A nanobody against a Staphylococcus eL8/eL30/eS12/Gadd45 domain protein

A tyrosine on a β-strand, with helices nearby, marked the site addressed on the target, a ribosomal protein eL8/eL30/eS12/Gadd45 domain-containing protein from Staphylococcus. All structures were predicted, and every binding outcome was inferred from them rather than measured.

Target sequence: MNQQQILNFLGLAMRAGKVKTGESVILAELKKHRLKLVLIASDASDNTKNNLINKCHSYQTPYRIISHRDDLGDALGKSARVNIGITDQGFAKKLMSMIDE

Starting nanobody (VHH, 125 residues): EVQLQASGGGFVQPGGSLRLSCAASGYNFRIYPMGWFRQAPGKEREFVSAILGPPDNATYYADSVKGRFTISRDNSKNTVYLQMNSLRAEDTATYYCAPRLDHTGYRDEKYYDYWGQGTQVTVSS

This is the structural model for those sequences.
Amino acid sequence: MNQQQILNFLGLAMRAGKVKTGESVILAELKKHRLKLVLIASDASDNTKNNLINKCHSYQTPYRIISHRDDLGDALGKSARVNIGITDQGFAKKLMSMIDE
Amino acid sequence: EVQLQASGGGFVQPGGSLRLSCAASGYNFRIYPMGWFRQAPGKEREFVSAILGPPDNATYYADSVKGRFTISRDNSKNTVYLQMNSLRAEDTATYYCAPRLDHTGYRDEKYYDYWGQGTQVTVSS
């Protein structure tokens, strides 16, 4: 699946109200088991990636490393975003299917 | 700098087994997918198998190797393995490992930037 199609679908999830963003928000929602998928920008620092991935592992939440912060932000109609949480299982499963191919 | 050392290839009879290893360094091995590809002389490099990172460590296989090959990883050794059973003449190829520093496109060789020299597998009747 090409990256633009994935980003377009992410935009749909945002418009449906199924997206959270922001490091503190993502961590809080992980602890509450409200995230079904976490997306991490490929250009995030190693420290940012490791911290978020360790939390995803701790709360048994899948993650995928995709795209870049500017493209992720653009897909949401926002400024650059390094971490994105998907709150809906249907959108999360479809996104993972598109990312995994 | 990303460095990849594939090993474990060799000559084997049809129906035999080999275990390939891929030692990797110069990047955060633990968090990224690793793929195995193969290339027979005169053919394009083709996808064989991939393993994603934690927590799910999902595994994927080309249809031609499902049920015969098993991919695994050992993060403490920065190594990915490909256990190849029930080998056939059609499995003869140079086998390459490569990291995918993104979770998209791991089945498509054109998205990989880092390749080692590979290891030769020859299955001869």

Residues were numbered sequentially along each chain, not by an antibody scheme. The tyrosine, target Y63, began a strand that continued through R64, I65 and I66. In the starting model, all three of the binder's CDR loops reached this strand. CDR1 also met the target helix bearing K49, N50, I53 and N54, while CDR3 extended to target I99 and D100. Each variant carried one or more swaps in the binder and was compared with the working design, the best up to that point.

(1) H103→Y, in CDR3, came out behind the starting design in the prediction. The histidine had rested against target Y63, R64 and I65, hydrogen bonding to the I65 backbone through both its main chain and its side chain. The variant could not be placed reliably, so one can only infer that the larger ring failed to reproduce this arrangement.

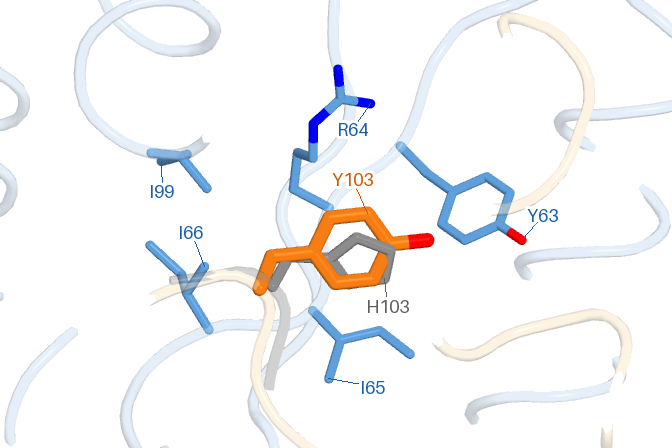
H103→Y is shown near target Y63, R64 and I65, with the old side chain in gray, the new one in orange and target residues in blue. Dashes in these pictures mark polar contacts in a single prediction; the description keeps to bonds found in a majority of the models.

(2) With D102→W, also in CDR3, predicted affinity decreased. The aspartate had hydrogen bonded to target S42 and the backbone of S67 while lying against I66. No dependable pose emerged for the variant, but a bulky indole was plausibly a poor match for this partly polar spot.

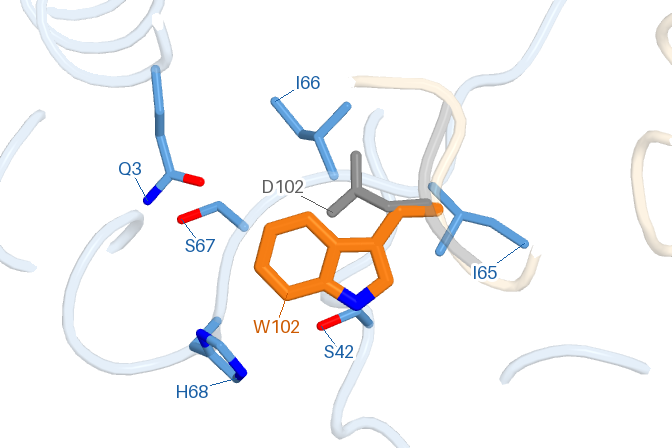
D102→W is shown with target S42, I66 and S67.

(3) Y32→N/P54→L/G105→P, spanning all three CDRs, was predicted to be damaging. Binder Y32 had hydrogen bonded to target K49 and leaned on I65, and the backbone of binder P54 had bonded to target Y63. Binder G105 had no consistent partner. The new pose was uncertain, and the loss could not be assigned to any one swap.

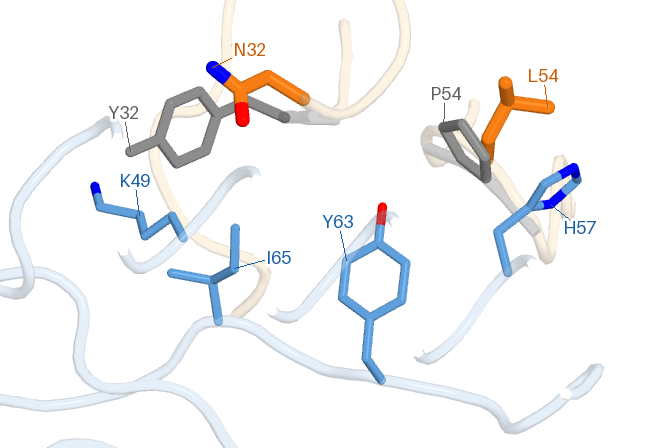
Y32→N and P54→L are shown with target K49, H57, Y63 and I65.

(4) G53→L, in CDR2, gave a lower predicted affinity. The glycine had only grazed target Y63, and the leucine variant had no reliable placement. The contacts did not explain the result, although the loop may have needed glycine's small size or backbone freedom.

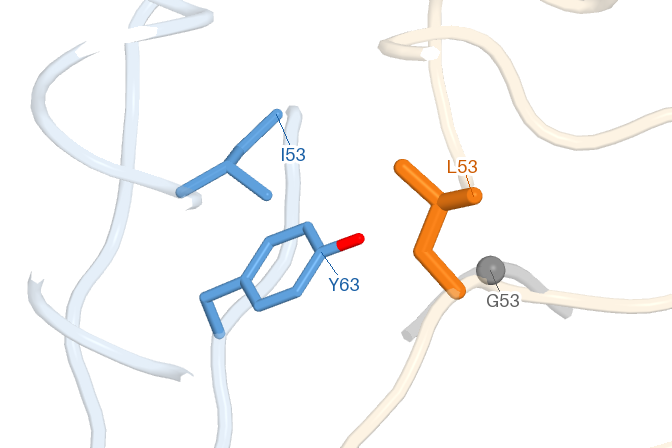
G53→L is shown with target I53 and Y63.

(5) P54→S, in CDR2, came out ahead in the prediction and became the working design. The proline's backbone hydrogen bond to target Y63 gave way to glancing contact with I53 and Y63. Binder I31 also lost its backbone bond to target Y63, and binder P55 its packing against target P62. These losses did not account for the gain; release of proline's constraint on the loop was one possibility.

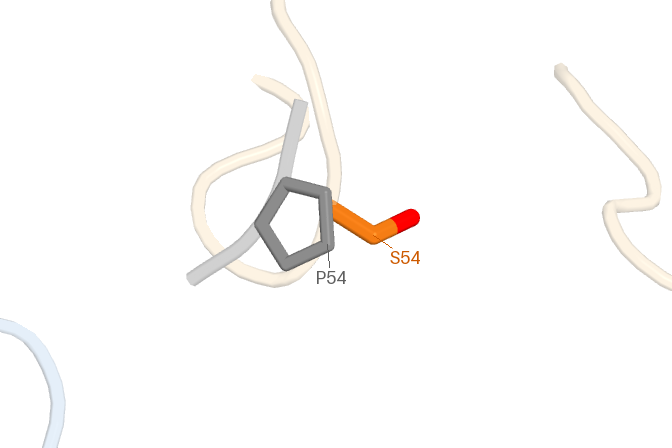
P54→S is shown with the old binder laid onto the new pose.

(6) D102→V made predicted affinity decrease sharply. In the current working design, the aspartate had lain against target I66. Valine might seem a natural partner for isoleucine, yet the variant yielded no trustworthy pose. Together with the tryptophan result, this suggested that the position needed polarity or charge.

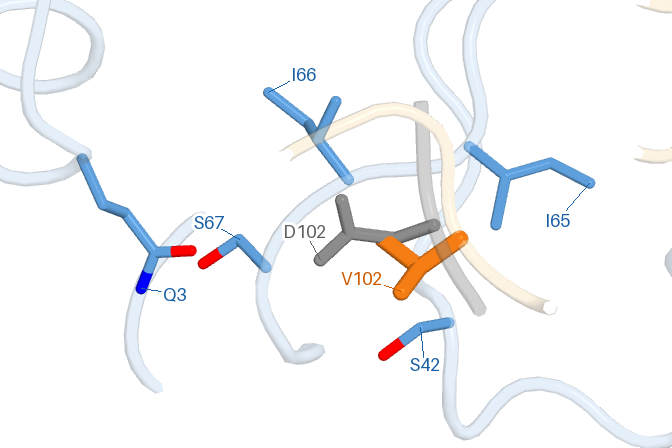
D102→V is shown with target S42, I65, I66 and S67.

(7) Y32→Q/T104→A/Y106→H fell far behind in the prediction. Binder Y32 had engaged target K49 and I65, binder T104 had sat against target I66, and binder Y106 had both contacted and hydrogen bonded to target D100. Smaller side chains may have stripped support from both CDR1 and CDR3, but the pose was unresolved and their effects could not be separated.

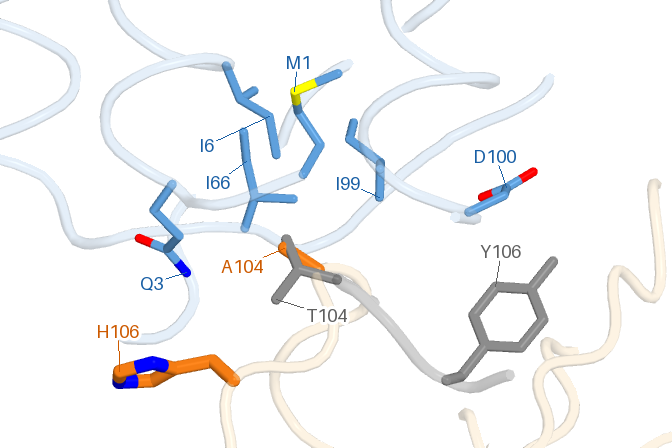
T104→A and Y106→H are shown with target I66, I99 and D100.

(8) With L52→N/P55→Y/D56→E, all in CDR2, predicted affinity increased, and the three swaps were carried forward. Binder N52, like the leucine, only brushed target R64. At position 55, the proline's contacts with target I53 and H57 became tyrosine contacts with H57, Q60 and T61. Binder E56 formed a salt bridge with target R64, which the shorter aspartate had only skimmed in the preceding working design. Binder S54 also settled against target Y63, hydrogen bonding to its backbone and to R64. Glutamate's reach may have helped, but no swap was isolated.

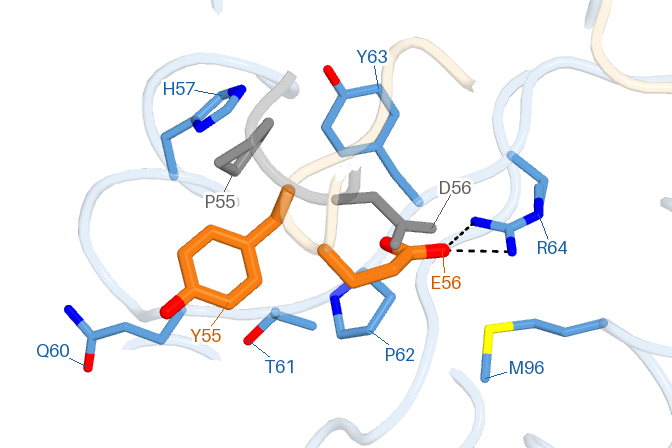
P55→Y and D56→E are shown with target H57, Q60, T61 and R64, with the old binder laid onto the new pose.

(9) Y55→P, restoring the original residue, was predicted to be severely damaging. The proline met target I53, H57 and Y63, giving up the tyrosine's contacts with Q60 and T61. Binder S54 gained a main-chain bond to target Y63 but lost its earlier hydrogen bond and packing there, and binder G53 lost its backbone bond to the same residue. The cost may have come from this rearrangement of CDR2.

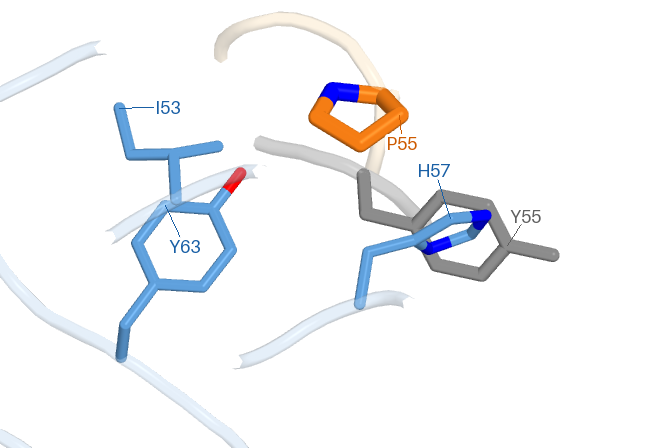
Y55→P is shown with target I53, H57 and Y63, with the old binder laid onto the new pose.

(10) For I31→F, in CDR1, predicted affinity was higher, and the swap joined the working design. Isoleucine had contacted target I53 and I65, whereas phenylalanine lay along the helix at K49, N50 and I53. New hydrogen bonds linked binder N28 to target D46 and binder R30 to target N50. The broad ring probably covered the helix better and helped position its polar neighbours.

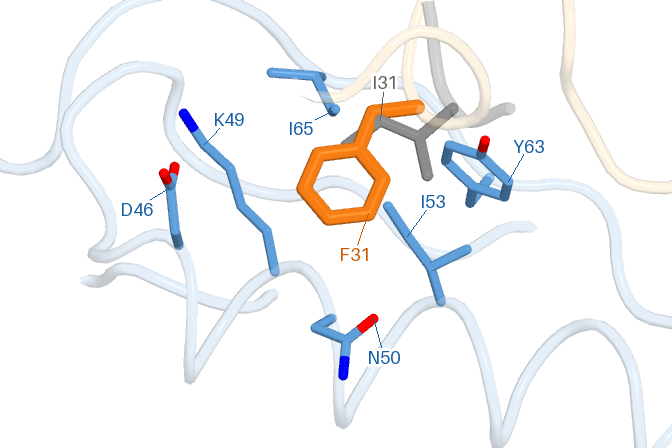
I31→F is shown with target D46, K49, N50, I53 and I65.

(11) T104→S, in CDR3, was predicted to be tolerated, with no clear gain, and was not kept. Threonine had made only faint contact with target Q3, I6, I65, I66 and I99, and serine retained that with the last three. Binder D102 exchanged packing against target I65 for a hydrogen bond to S42. The threonine methyl group appeared to contribute little.

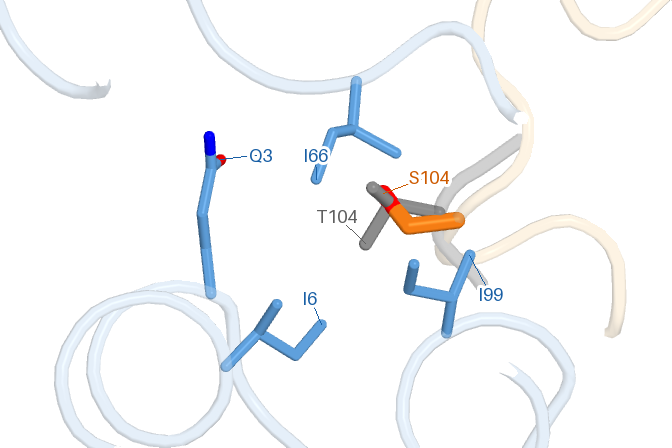
T104→S is shown with target Q3, I6, I66 and I99.

(12) After N28→P/F31→Y/S54→L, predicted affinity was much lower. Binder P28 lacked the asparagine's hydrogen bond to target D46. Binder Y31 stayed against target N50 and I53 and bonded to N50, but left K49. Binder L54 merely grazed target Y63, without the serine's bonds to that backbone and to R64. Hydrogen bonds from binder R30 to target N50 and N54, and from binder G53 to target Y63, also disappeared. This broad loss of polar contacts was a likely cause, though no single swap could be blamed.

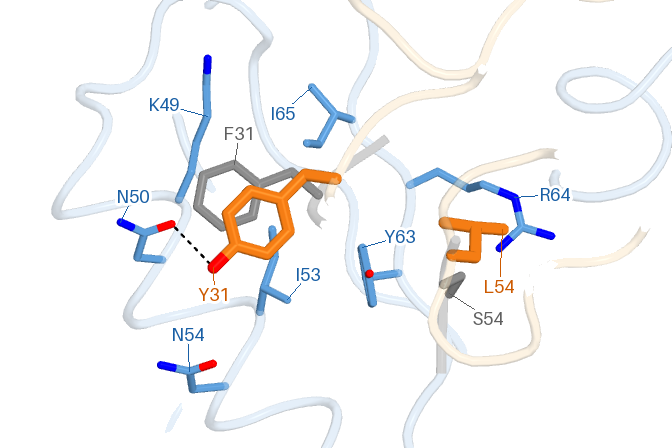
F31→Y and S54→L are shown with target K49, N50, I53, Y63 and R64.

(13) Y55→F left predicted affinity essentially unchanged, and the working design kept its tyrosine. Both rings rested on target H57, Q60 and T61, suggesting that the hydroxyl was dispensable. A new hydrogen bond from binder R107 to the backbone of target D100 brought no evident net benefit.

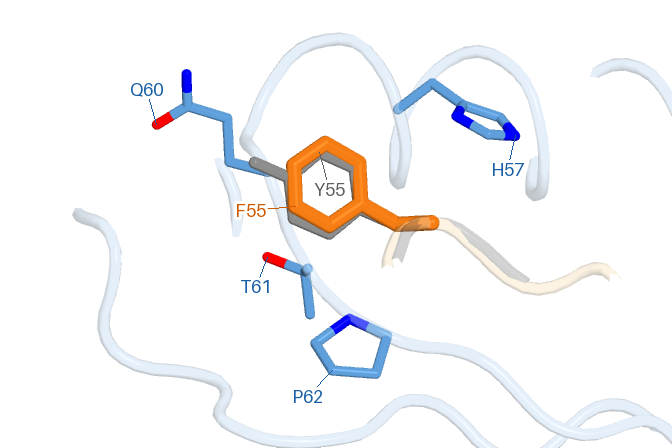
Y55→F is shown with target H57, Q60, T61 and P62.

(14) N52→Y, in CDR2, came out behind in the prediction. The ring pressed against target R64 and D100, which asparagine had only brushed. Binder G105 and Y106 gained backbone bonds with target D100, but Y106 lost its side-chain bond there, and binder D102 traded contact with target I65 for a bond to S42. The added bulk may have shifted CDR3 unfavorably, although the contacts gave no clear answer.

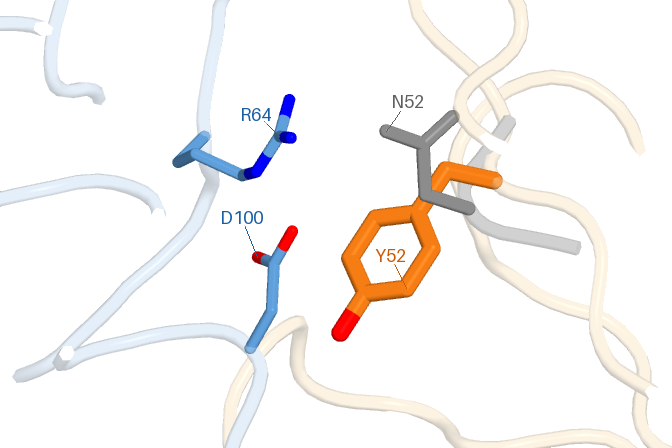
N52→Y is shown with target R64 and D100.

(15) D102→F caused a large decrease in predicted affinity. The aspartate had lain against target I65, whereas phenylalanine rested on S42, and binder T104 gained packing against target I99. As with tryptophan and valine, a hydrophobic replacement fared poorly, which pointed to a role for the small, charged side chain that its contacts did not fully reveal.

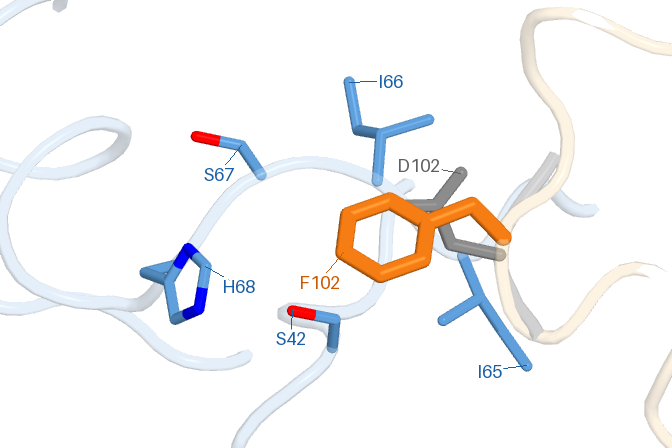
D102→F is shown with target S42, I65, I66 and S67.

(16) F31→V was predicted to be highly damaging. Valine contacted target I53 and I65, as isoleucine once had, and gave up K49 and N50. Binder N28 switched its hydrogen bond from target D46 to N50, and binder R30 lost its bond to target N50. A short, branched side chain seemed unable to hold CDR1 along the helix as the ring did.

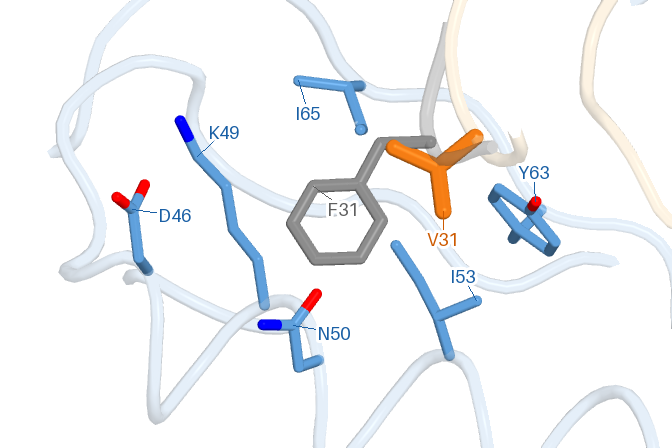
F31→V is shown with target D46, K49, N50, I53 and I65.

(17) Y55→P, now made with binder F31 present, was predicted to be advantageous and was retained. This time proline kept the tyrosine's contacts with target H57, Q60 and T61 and added C56 and Y63, suggesting a snugger fit. The sequence differed from variant 9 only at position 31. Phenylalanine there may have changed how CDR2 was seated, although variation between predictions could also have contributed.

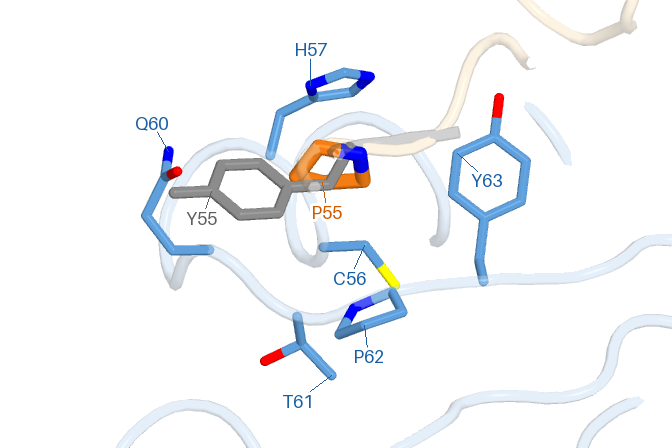
Y55→P is shown with target C56, H57, Q60, T61 and Y63.

Variant 17 was the best design overall and came out far ahead of the start in the prediction, with a confidently modelled interface. It carried I31→F/L52→N/P54→S/D56→E, position 55 having returned to proline.

Final sequence: EVQLQASGGGFVQPGGSLRLSCAASGYNFRFYPMGWFRQAPGKEREFVSAINGSPENATYYADSVKGRFTISRDNSKNTVYLQMNSLRAEDTATYYCAPRLDHTGYRDEKYYDYWGQGTQVTVSS

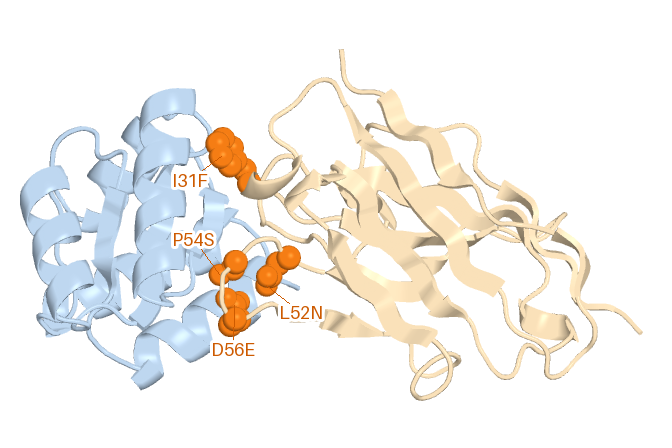
The whole final complex is shown with the target in pale blue, the binder in pale orange and the side chains that differ from the start as orange spheres.

The predictions favored a binder that gripped the target's Y63–I65 strand and was supported on either side. In CDR3, they preferred histidine to tyrosine at 103, where it bonded to the backbone of target I65, and aspartate at 102 to every hydrophobic replacement tried. Binder Y106 engaged target D100, and binder R107 formed a salt bridge with target E101, though neither was tested alone.

Against the target helix, the predictions favored phenylalanine at binder position 31 over branched aliphatic residues, flanked by the hydrogen-bonding N28, R30 and Y32. In CDR2, they favored glycine at 53 and a small, polar serine at 54 beside target Y63. Glutamate at 56, gained as part of a combined change, paired with target R64. Binder position 55 accepted an aromatic ring or proline where the side chain reached target H57, Q60 and T61, but proline beat tyrosine only alongside binder F31.

The changes to avoid, by these predictions, were added bulk at binder positions 52, 53 and 103, hydrophobic residues at 102, a small side chain at 31, and combined swaps that removed hydrogen-bonding side chains at 28, 32, 54 or 106.